Engineer: The target is a DUF4367 domain-containing protein from Bacillales.

Target sequence: MFDKFRRLFKKSEQNKLDDKYILIPKSVINEELKRKIIELEKLGEECSKVLQRKYGNAFEIQGKHHLRIWICRDIDGDEIKDLTFEKCLEKEYRSQIAIDYDGPKFDDDFYAHTIQLWYYFSGYFEGSGTLYDLSKSDLEIDIEEALKTLLE

Starting binder: REVTVDLSNVPPDALIHVDIRRSGKRAQVLVEAFDGREVKMKSIVVGVKPGEPVVVILKPKEQ

Co-folded model of the target and the binder:
């Protein structure tokens, strides 16, 4: 009983909107922005590797096997594993930190957790994007908090 | 498959953008809120069965 409530509470908090993002208007889509996106994604990759090593054993102790933290990229579809940040200014490009493991998760989620980094879209806000704002937030802390929530 | 997104920290007059990308056995749900000053957003990936609809439920702040 309490475990079901605890899981539902964590799921509700996990699906609240984050205020860690900034709208990037069309007028600033340029090479300077591309460099910032690349630096963000590289930071995410570095943090993912460090935190995957740091938390791997703690997850295994709880029966949550093969902890994986990585940069998941797509262009309007399934993950494209050989896609790199070189294409980050292609319309509908999306990069995110994915966290997953084998074992029980909160619900029928495909990944245990995700943190979006960059989304360049062509729909309603055509030619603009949403960027994780490093001036407001610490990406390593956000990933670590997500990991701690998954361990409970 | 229902995906519930909590908008309790979003003003009632914010512009809400929902993007759903379905492929294979998964769906990616992106919800963005713009209130003229900030962007709040969440991206969620869920498993889906063949032919199963994806329903996004937005729960606003209770008054």
């Amino acid at each position: 009983m309490f475990d079901k409530f605890r899981r539902l509470f964590k799921k509700s908090e996990q699906n609240k909107l984050d205020d860690k993002y900034i709208l990037i208007p069309k007028s600033v889509i340029n090479e300077e922005l591309k460099r910032k996106i690349i630096e963000l994604e590289k930071l995410g990759e570095e943090c993912s590797k460090v935190l995957q090593r740091k938390y791997g054993n703690a997850f295994e102790i709880q029966g949550k096997h093969h902890l994986r933290i990585w940069i998941c990229r797509d262009i309007d579809g399934d993950e494209i594993k050989d896609l790199t940040f070189e294409k980050c200014l292609e319309k509908e490009y999306r990069s995110q930190i994915a966290i997953d493991y084998d074992g029980p998760k909160f619900d029928d989620d495909f990944y245990a957790h995700t943190i979006q980094l960059w989304y360049y879209f062509s729909g309603y806000f055509e030619g603009s994007g949403t960027l994780y704002d490093l001036s407001k937030s610490d990406l390593e802390i956000d990933i670590e908090e997500a990991l701690k929530t998954l361990l409970e | 498959r229902e995906v519930t997104v909590d908008l309790s920290n979003v003003p009632p007059d914010a512009l809400i953008h929902v993007d759903i990308r379905r492929s294979g056995k998964r769906a990616q749900v992106l919800v963005e809120a713009f209130d003229g000053r900030e962007v709040k957003m969440k991206s969620i990936v869920v498993g889906v069965k063949p032919g199963e609809p994806v329903v996004v439920i937005l729960k606003p702040k209770e008054q």

Analyst: All structures and binding outcomes here are computed predictions, with no experimental measurement behind them.

Engineer: With the starting binder as the reference, how's predicted binding affected by the mutation Ser8Asp?

Analyst: Negatively, by a wide margin. The binder's Ser8 sits in a loop and only grazes the target's Lys16. An aspartate near a lysine might look attractive, but this candidate has no reliably modelled binding position, and so faint an original contact doesn't explain the loss.

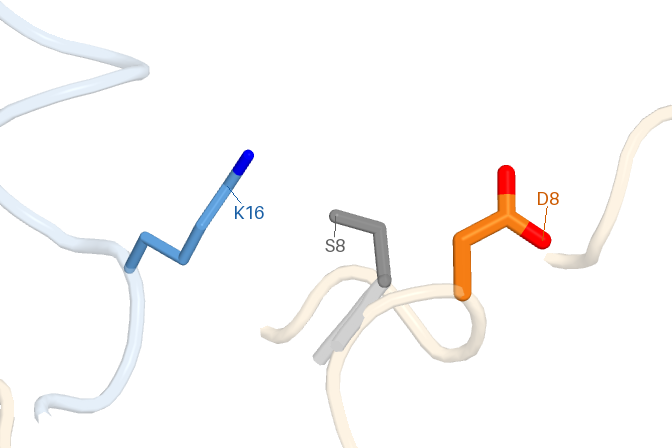
Ser8Asp overlaid on the reference pose, with the old side chain gray, the new one orange and the target's Lys16 blue. Only one of the repeated predictions is pictured each time, with dashes for its possible hydrogen bonds; some don't hold up in repeat predictions, and the text doesn't count them.

Engineer: Identify the impact of Lys40His on the binder's predicted binding strength.

Analyst: It decreases sharply. Lys40, on the binder's fourth strand, lies against the target's Leu17, Asp18 and Asp19. Histidine is shorter and mostly uncharged, so it probably suits this acidic loop less well, and the candidate cannot be placed with confidence.

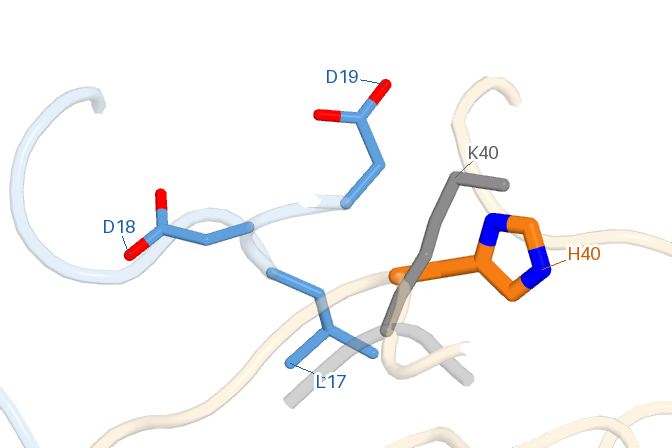
Lys40His superimposed on the reference pose beside the target's Leu17, Asp18 and Asp19.

Engineer: Suppose Arg26Tyr+Met41Leu were present. Would this become a poorer binder?

Analyst: Yes, a far poorer one in the prediction. The binder's Arg26 forms a salt bridge with target Asp78 and rests on Phe110. Its Met41 pairs backbones with target Asp18 and touches Tyr21, Gln116 and Thr130. No dependable complex emerges with both replaced, and either mutation could be responsible.

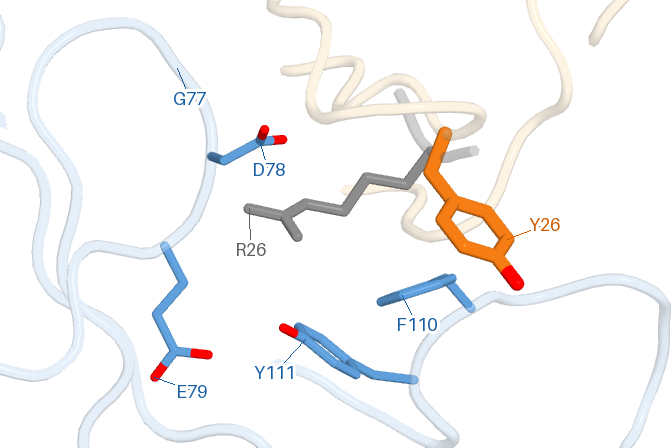
Arg26Tyr laid onto the reference pose near the target's Asp78, Phe110 and Tyr111.

Engineer: Classify the effect of Leu30Gly on binding as increased, decreased or unchanged.

Analyst: Greatly decreased, as modelled. Leu30, on the binder's third strand, sits against the target's Arg94 and Tyr119. Glycine removes that side chain and makes the strand more flexible, either of which could explain why the candidate has no convincing fit.

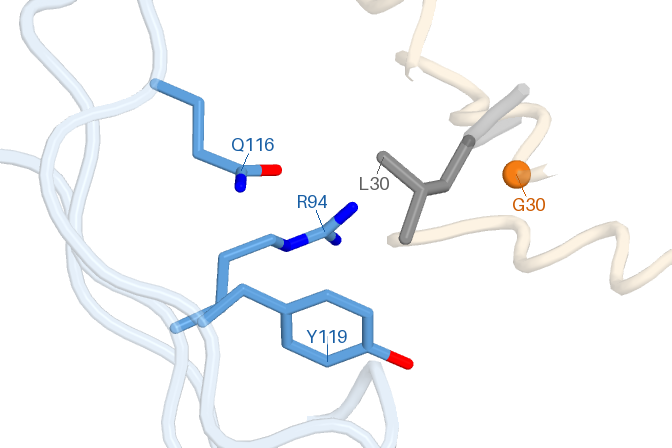
Leu30Gly with the target's Arg94, Gln116 and Tyr119.

Engineer: In terms of binding, is Lys42Val an improvement or a regression over the reference?

Analyst: A predicted regression. The binder's Lys42 hydrogen-bonds to the backbone of target Gln14, lies along Asn15 and Leu17, and forms a salt bridge with Asp18. Valine generally suits strands, but it lacks the reach and charge these contacts appear to need. The candidate's placement is uncertain.

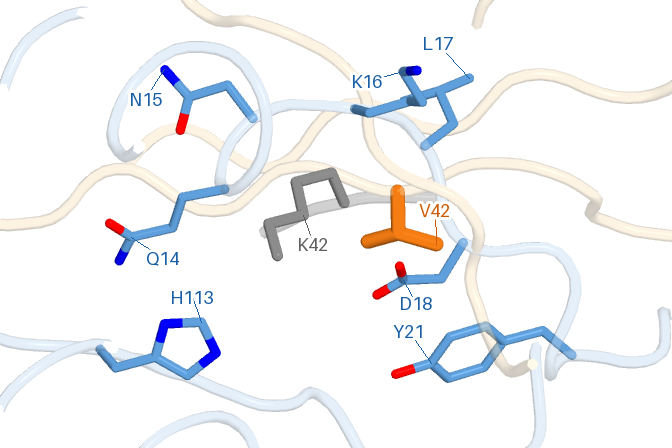
Lys42Val overlaid on the reference pose by the target's Gln14, Asn15, Leu17 and Asp18.

Engineer: Can Gly47Tyr out-bind the reference?

Analyst: No, it is expected to fall far short. Gly47, on the binder's fourth strand, shares a backbone hydrogen bond with target Asp108. With tyrosine there is no trustworthy bound arrangement. The ring may crowd this spot, or the backbone may need a shape that glycine adopts more easily.

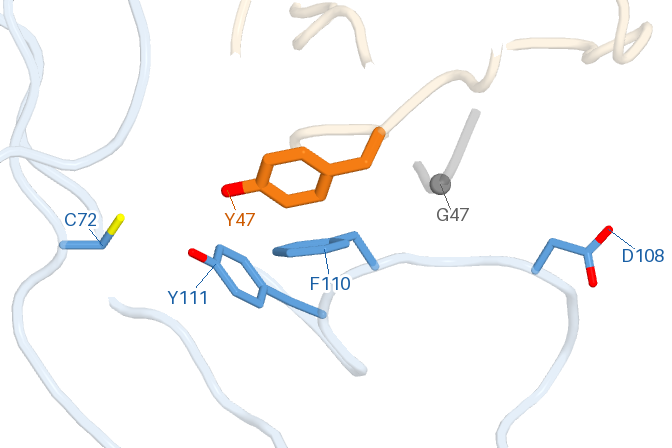
Gly47Tyr set on the reference pose near the target's Asp108, Phe110 and Tyr111.

Engineer: How's binding affected by Thr4Leu+Val39Tyr?

Analyst: Very negatively, according to the prediction. The binder's Thr4 has a backbone hydrogen bond with target Asn15, while its Val39 nestles against target Tyr21, Ile22 and Leu23. The candidate has no clear docking position. Tyrosine may be too large for valine's niche, though its effect can't be separated from that of Thr4Leu.

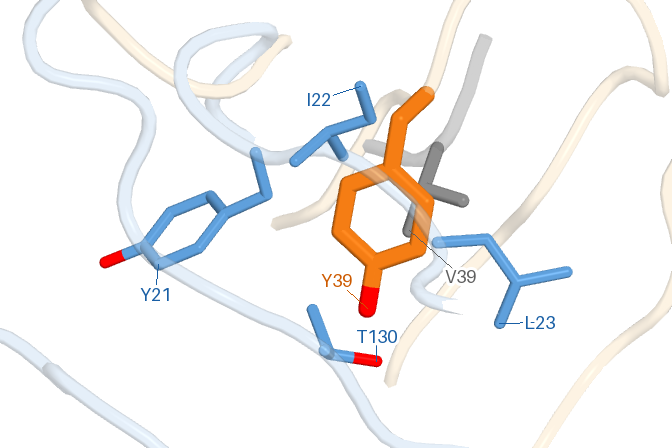
Val39Tyr superimposed on the reference pose against the target's Tyr21, Ile22 and Leu23.

Engineer: Identify the impact of Arg21Asn on binding strength.

Analyst: Predicted strength drops steeply. From the binder's second strand, Arg21 makes salt bridges with the target's Asp74, Asp76 and Glu92 and hydrogen-bonds to Tyr119, despite the like charge of target Arg94 nearby. Short, neutral asparagine presumably cannot engage that acidic cluster, and no reliable complex is predicted.

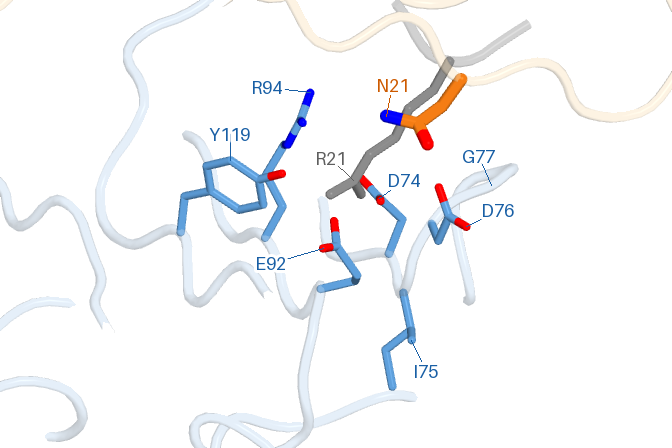
Arg21Asn laid onto the reference pose among the target's Asp74, Asp76, Glu92, Arg94 and Tyr119.

Engineer: Suppose Leu15Arg+Glu32Phe were present. Would the binder be poorer for it?

Analyst: No, it is predicted to be far better, and this candidate becomes the reference. On the binder's second strand, Leu15 touches target Phe125, whereas Arg15 reaches Tyr124 as well. On its third strand, Glu32 meets target Phe121 and hydrogen-bonds to Thr130, whereas Phe32 packs against Tyr119, Phe121 and Thr130.

This aromatic patch plausibly prefers a ring to a carboxylate, which is costly to remove from water, and arginine can lie along aromatic faces. Neither mutation can take the credit alone. Elsewhere, the binder's Arg26 gains a salt bridge with target Asp100, and its Gln28 a hydrogen bond to target Thr114.

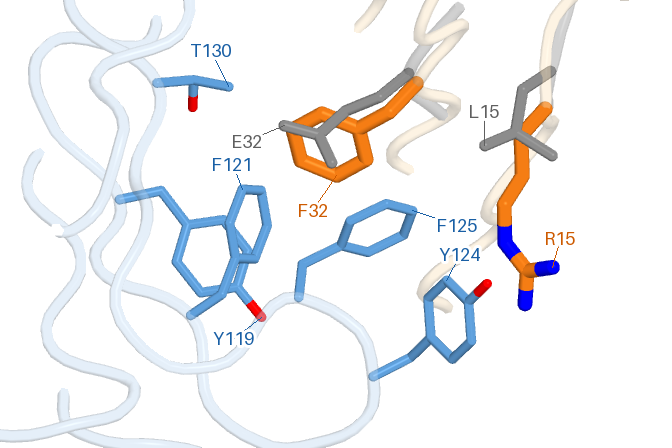
Leu15Arg+Glu32Phe with the target's Tyr119, Phe121, Tyr124, Phe125 and Thr130.

Engineer: On that new reference, is binding increased, decreased or unchanged by Leu30Ile?

Analyst: Decreased, by prediction. The binder's Leu30 now touches the target's Arg94, Gln116 and Tyr119, and isoleucine loses Gln116. The binder's Arg15 also parts from target Tyr124, and its Arg26 trades target Asp100 for Asp74. Since isoleucine is equally large but branches nearer the backbone, shape seems to matter here.

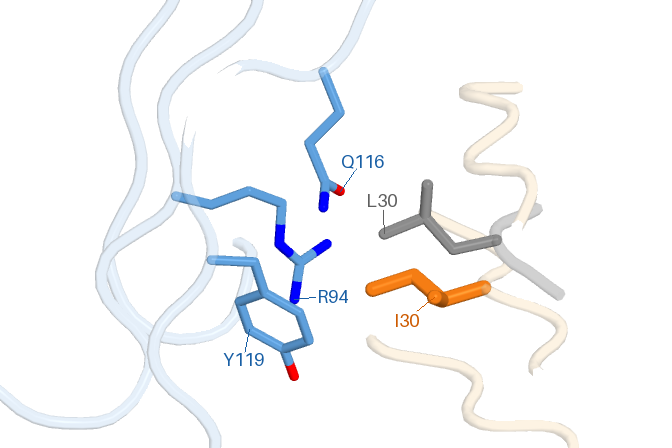
Leu30Ile beside the target's Arg94, Gln116 and Tyr119.

Engineer: Is Val39Arg an improvement or a regression in binding?

Analyst: A large computed regression. The binder's Val39 fits among the target's Tyr21, Ile22, Leu23 and Thr130. Arginine brings length and charge to a mostly nonpolar site, which may be why the candidate finds no well-defined place on the target.

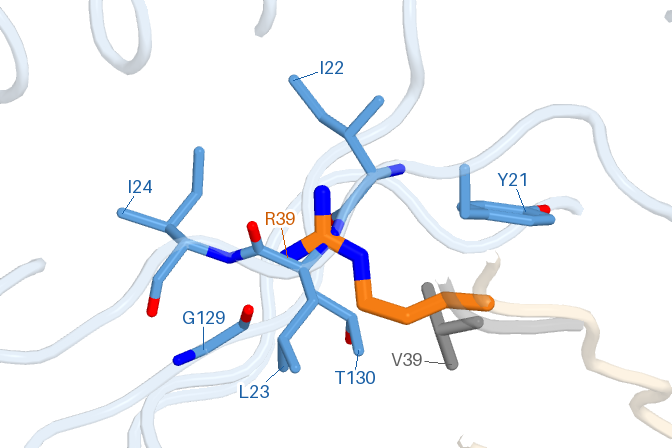
Val39Arg overlaid on the reference pose near the target's Tyr21, Ile22, Leu23 and Thr130.

Engineer: Can Leu30Pro out-bind the reference?

Analyst: No, its predicted binding is far weaker, with no credible docked structure. Proline gives up the leucine side chain that meets target Arg94, Gln116 and Tyr119. It also lacks a backbone amide hydrogen, so it may disrupt the binder's sheet.

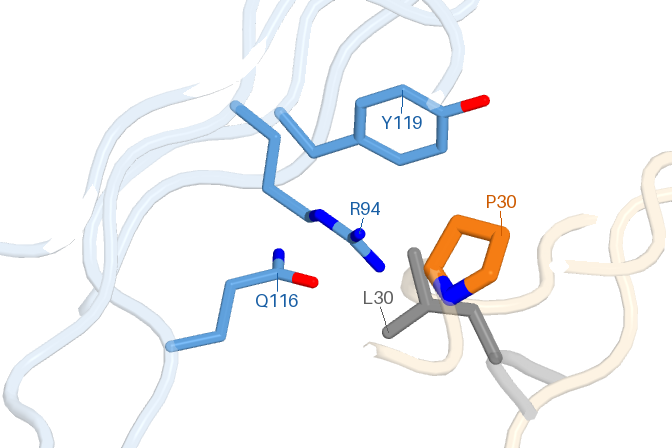
Leu30Pro shown with the target's Arg94, Gln116 and Tyr119.

Engineer: How's modelled binding affected by Phe34Ala?

Analyst: Negatively. Phe34, on the binder's third strand, spans the target's Leu23, Phe121 and Phe125, while alanine merely brushes Phe125. The binder's Asp19 gains a salt bridge with target Arg94, but that apparently doesn't repay the lost hydrophobic packing.

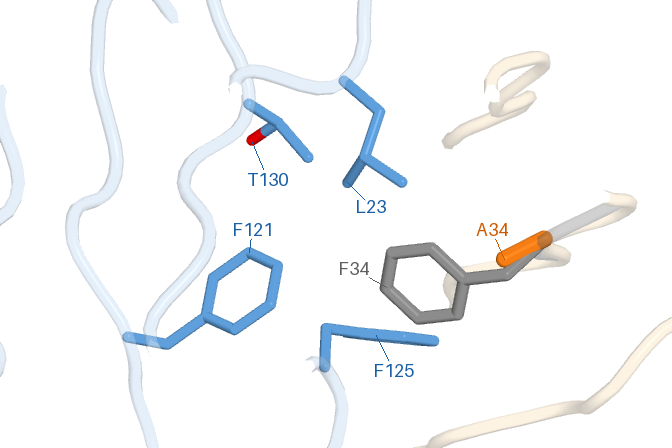
Phe34Ala facing the target's Leu23, Phe121 and Phe125.

Engineer: Identify the impact of Arg26Tyr+Arg37Pro on binding strength.

Analyst: It is predicted to decrease heavily. The binder's Arg26 pairs with target Asp100 and leans on Tyr111, while its loop residue Arg37 hardly reaches target Leu23. The candidate's bound position is unresolved. Both candidates carrying Arg26Tyr fare badly, which casts suspicion on losing that charge, but neither isolates it, and proline could distort the loop.

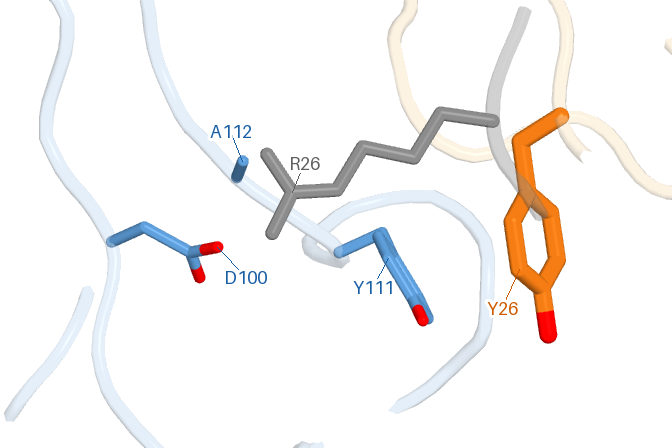
Arg26Tyr set on the reference pose by the target's Asp100, Tyr111 and Ala112.

Engineer: Suppose Arg37Glu+Val39Met were present. Would this be a poorer binder?

Analyst: Yes, a much poorer one as computed, with no secure placement. Glutamate reverses the charge of a binder residue that only skims target Leu23. Methionine puts a longer chain where the binder's Val39 meets target Tyr21, Ile22, Leu23 and Thr130. A need for compactness would fit the tyrosine and arginine results there too, although Arg37Glu may contribute.

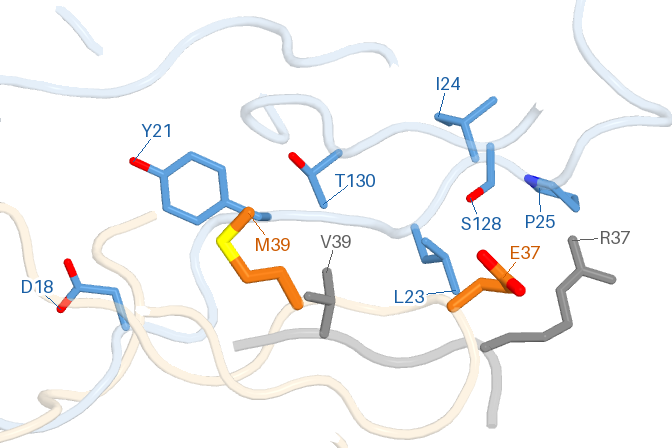
Arg37Glu+Val39Met superimposed on the reference pose near the target's Tyr21, Leu23 and Thr130.

Engineer: Classify the effect of Met41Gln on binding as increased, decreased or unchanged.

Analyst: Increased in the prediction, so this candidate becomes the reference. On the binder's fourth strand, glutamine keeps methionine's backbone pairing with target Asp18 and its packing against Tyr21. It gives up contact with target Gln116 and adds a hydrogen bond to Thr130. A similarly sized side chain with a polar tip probably suits that hydroxyl better. The binder's Lys42 also regains a salt bridge with target Asp18, while its Arg21 loses one with target Glu92.

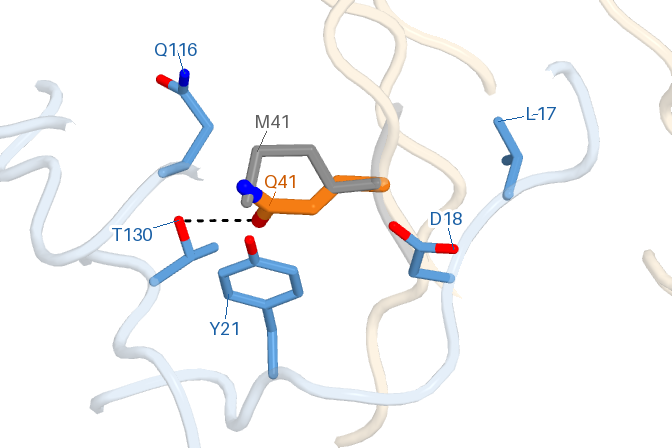
Met41Gln with the target's Asp18, Tyr21, Gln116 and Thr130.

Engineer: In terms of binding, is Arg15Tyr+Val45Leu an improvement or a regression over this reference?

Analyst: A regression, as modelled. Tyrosine at binder position 15 touches target Tyr124 and Phe125 just as arginine does. Leucine at binder position 45 meets target Tyr111 instead of valine's partner, Ala112. The binder's Arg26 loses its salt bridge with target Asp100, though its Arg21 recovers target Glu92. The larger leucine may disturb its surroundings, but either mutation could carry the cost.

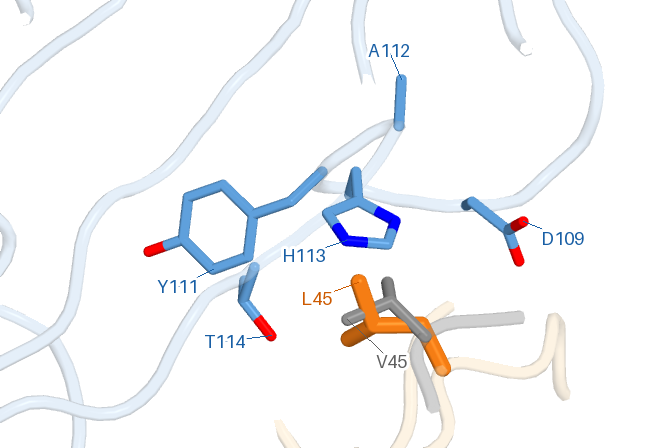
Val45Leu beside the target's Tyr111 and Ala112.

Engineer: Can Lys42Tyr+Val45Ala out-bind the reference?

Analyst: No, it is predicted to trail far behind, without a believable bound structure. Tyrosine cannot reproduce the salt bridge from binder Lys42 to target Asp18, and alanine offers target Ala112 less surface than valine does. The earlier Lys42Val result suggests that losing the lysine accounts for at least part of this.

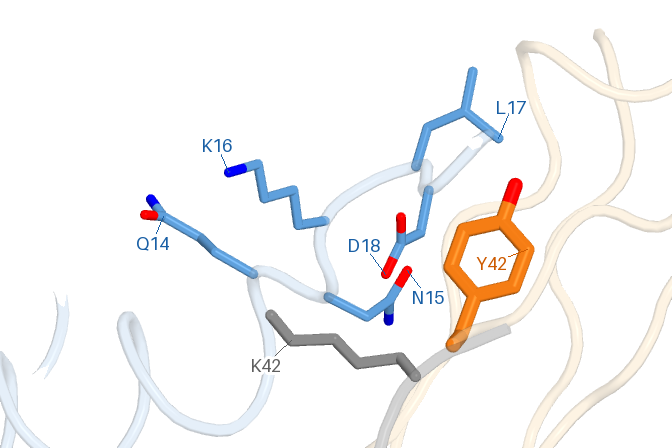
Lys42Tyr laid onto the reference pose along the target's Gln14, Leu17 and Asp18.

Engineer: How's binding affected by Arg15Leu+Gln41Lys?

Analyst: Negatively, with a large predicted loss. Leucine at binder position 15 keeps target Tyr124 but loses Phe125. Lysine at binder position 41 retains glutamine's contacts with target Asp18, Tyr21 and Thr130 and adds Gln116. Elsewhere, the binder's Arg26, Gln28 and Phe34 lose their links to target Asp100, Thr114 and Phe121, respectively. These shifts don't identify the responsible mutation, but keeping the hydrogen bond to target Thr130 evidently isn't enough.

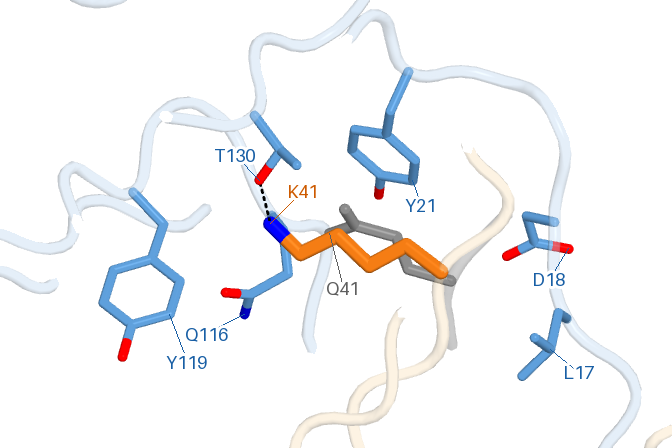
Gln41Lys among the target's Asp18, Tyr21, Gln116 and Thr130.

Engineer: Which design comes out best overall?

Analyst: The one carrying Leu15Arg+Glu32Phe+Met41Gln. It is predicted to bind far better than the starting binder, and its interface is modelled with confidence.

Final binder: REVTVDLSNVPPDARIHVDIRRSGKRAQVLVFAFDGREVKQKSIVVGVKPGEPVVVILKPKEQ

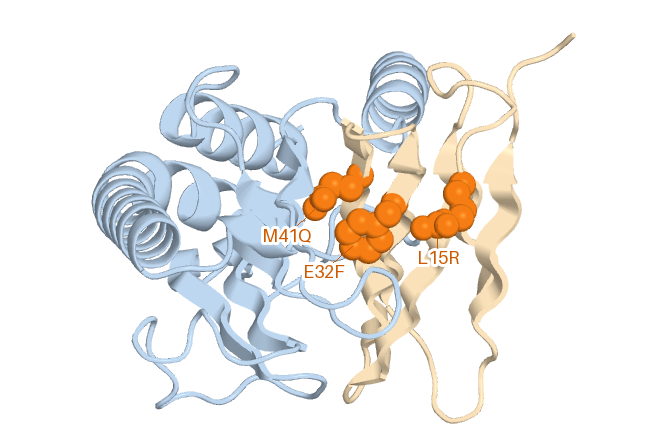
The whole final complex, with the target pale blue, the binder pale orange and the side chains from Leu15Arg+Glu32Phe+Met41Gln as orange spheres.

Engineer: What does this target want from a binder?

Analyst: The predictions favor covering the target's aromatic patch of Tyr119, Phe121, Tyr124 and Phe125. The binder does that with a large ring at Phe34, and with Phe32 and Arg15, whose gain is seen as a pair. Beside them, binder position 30 prefers leucine to glycine, isoleucine or proline.

Along the binder's fourth strand, they favor compact, nonpolar Val39 against target Tyr21 through Leu23, and Gln41 pairing backbones with target Asp18 while its neutral amide reaches Thr130. The binder's long, positive Lys40 and Lys42 suit the target loop around Leu17 and Asp18. Its Arg21 suits the acidic region at target Asp74, and its Gly47 does much better than tyrosine. Binder Arg26 and Val45 look worth keeping too, though that evidence comes only from paired mutations.

The changes to avoid, by these predictions, are removing positive charges that face acidic target residues, adding bulk or charge at binder position 39, trimming the hydrophobic side chains that cover the target, and putting glycine or proline at binder position 30. Even a lightly engaged loop position deserves caution, as Ser8Asp shows.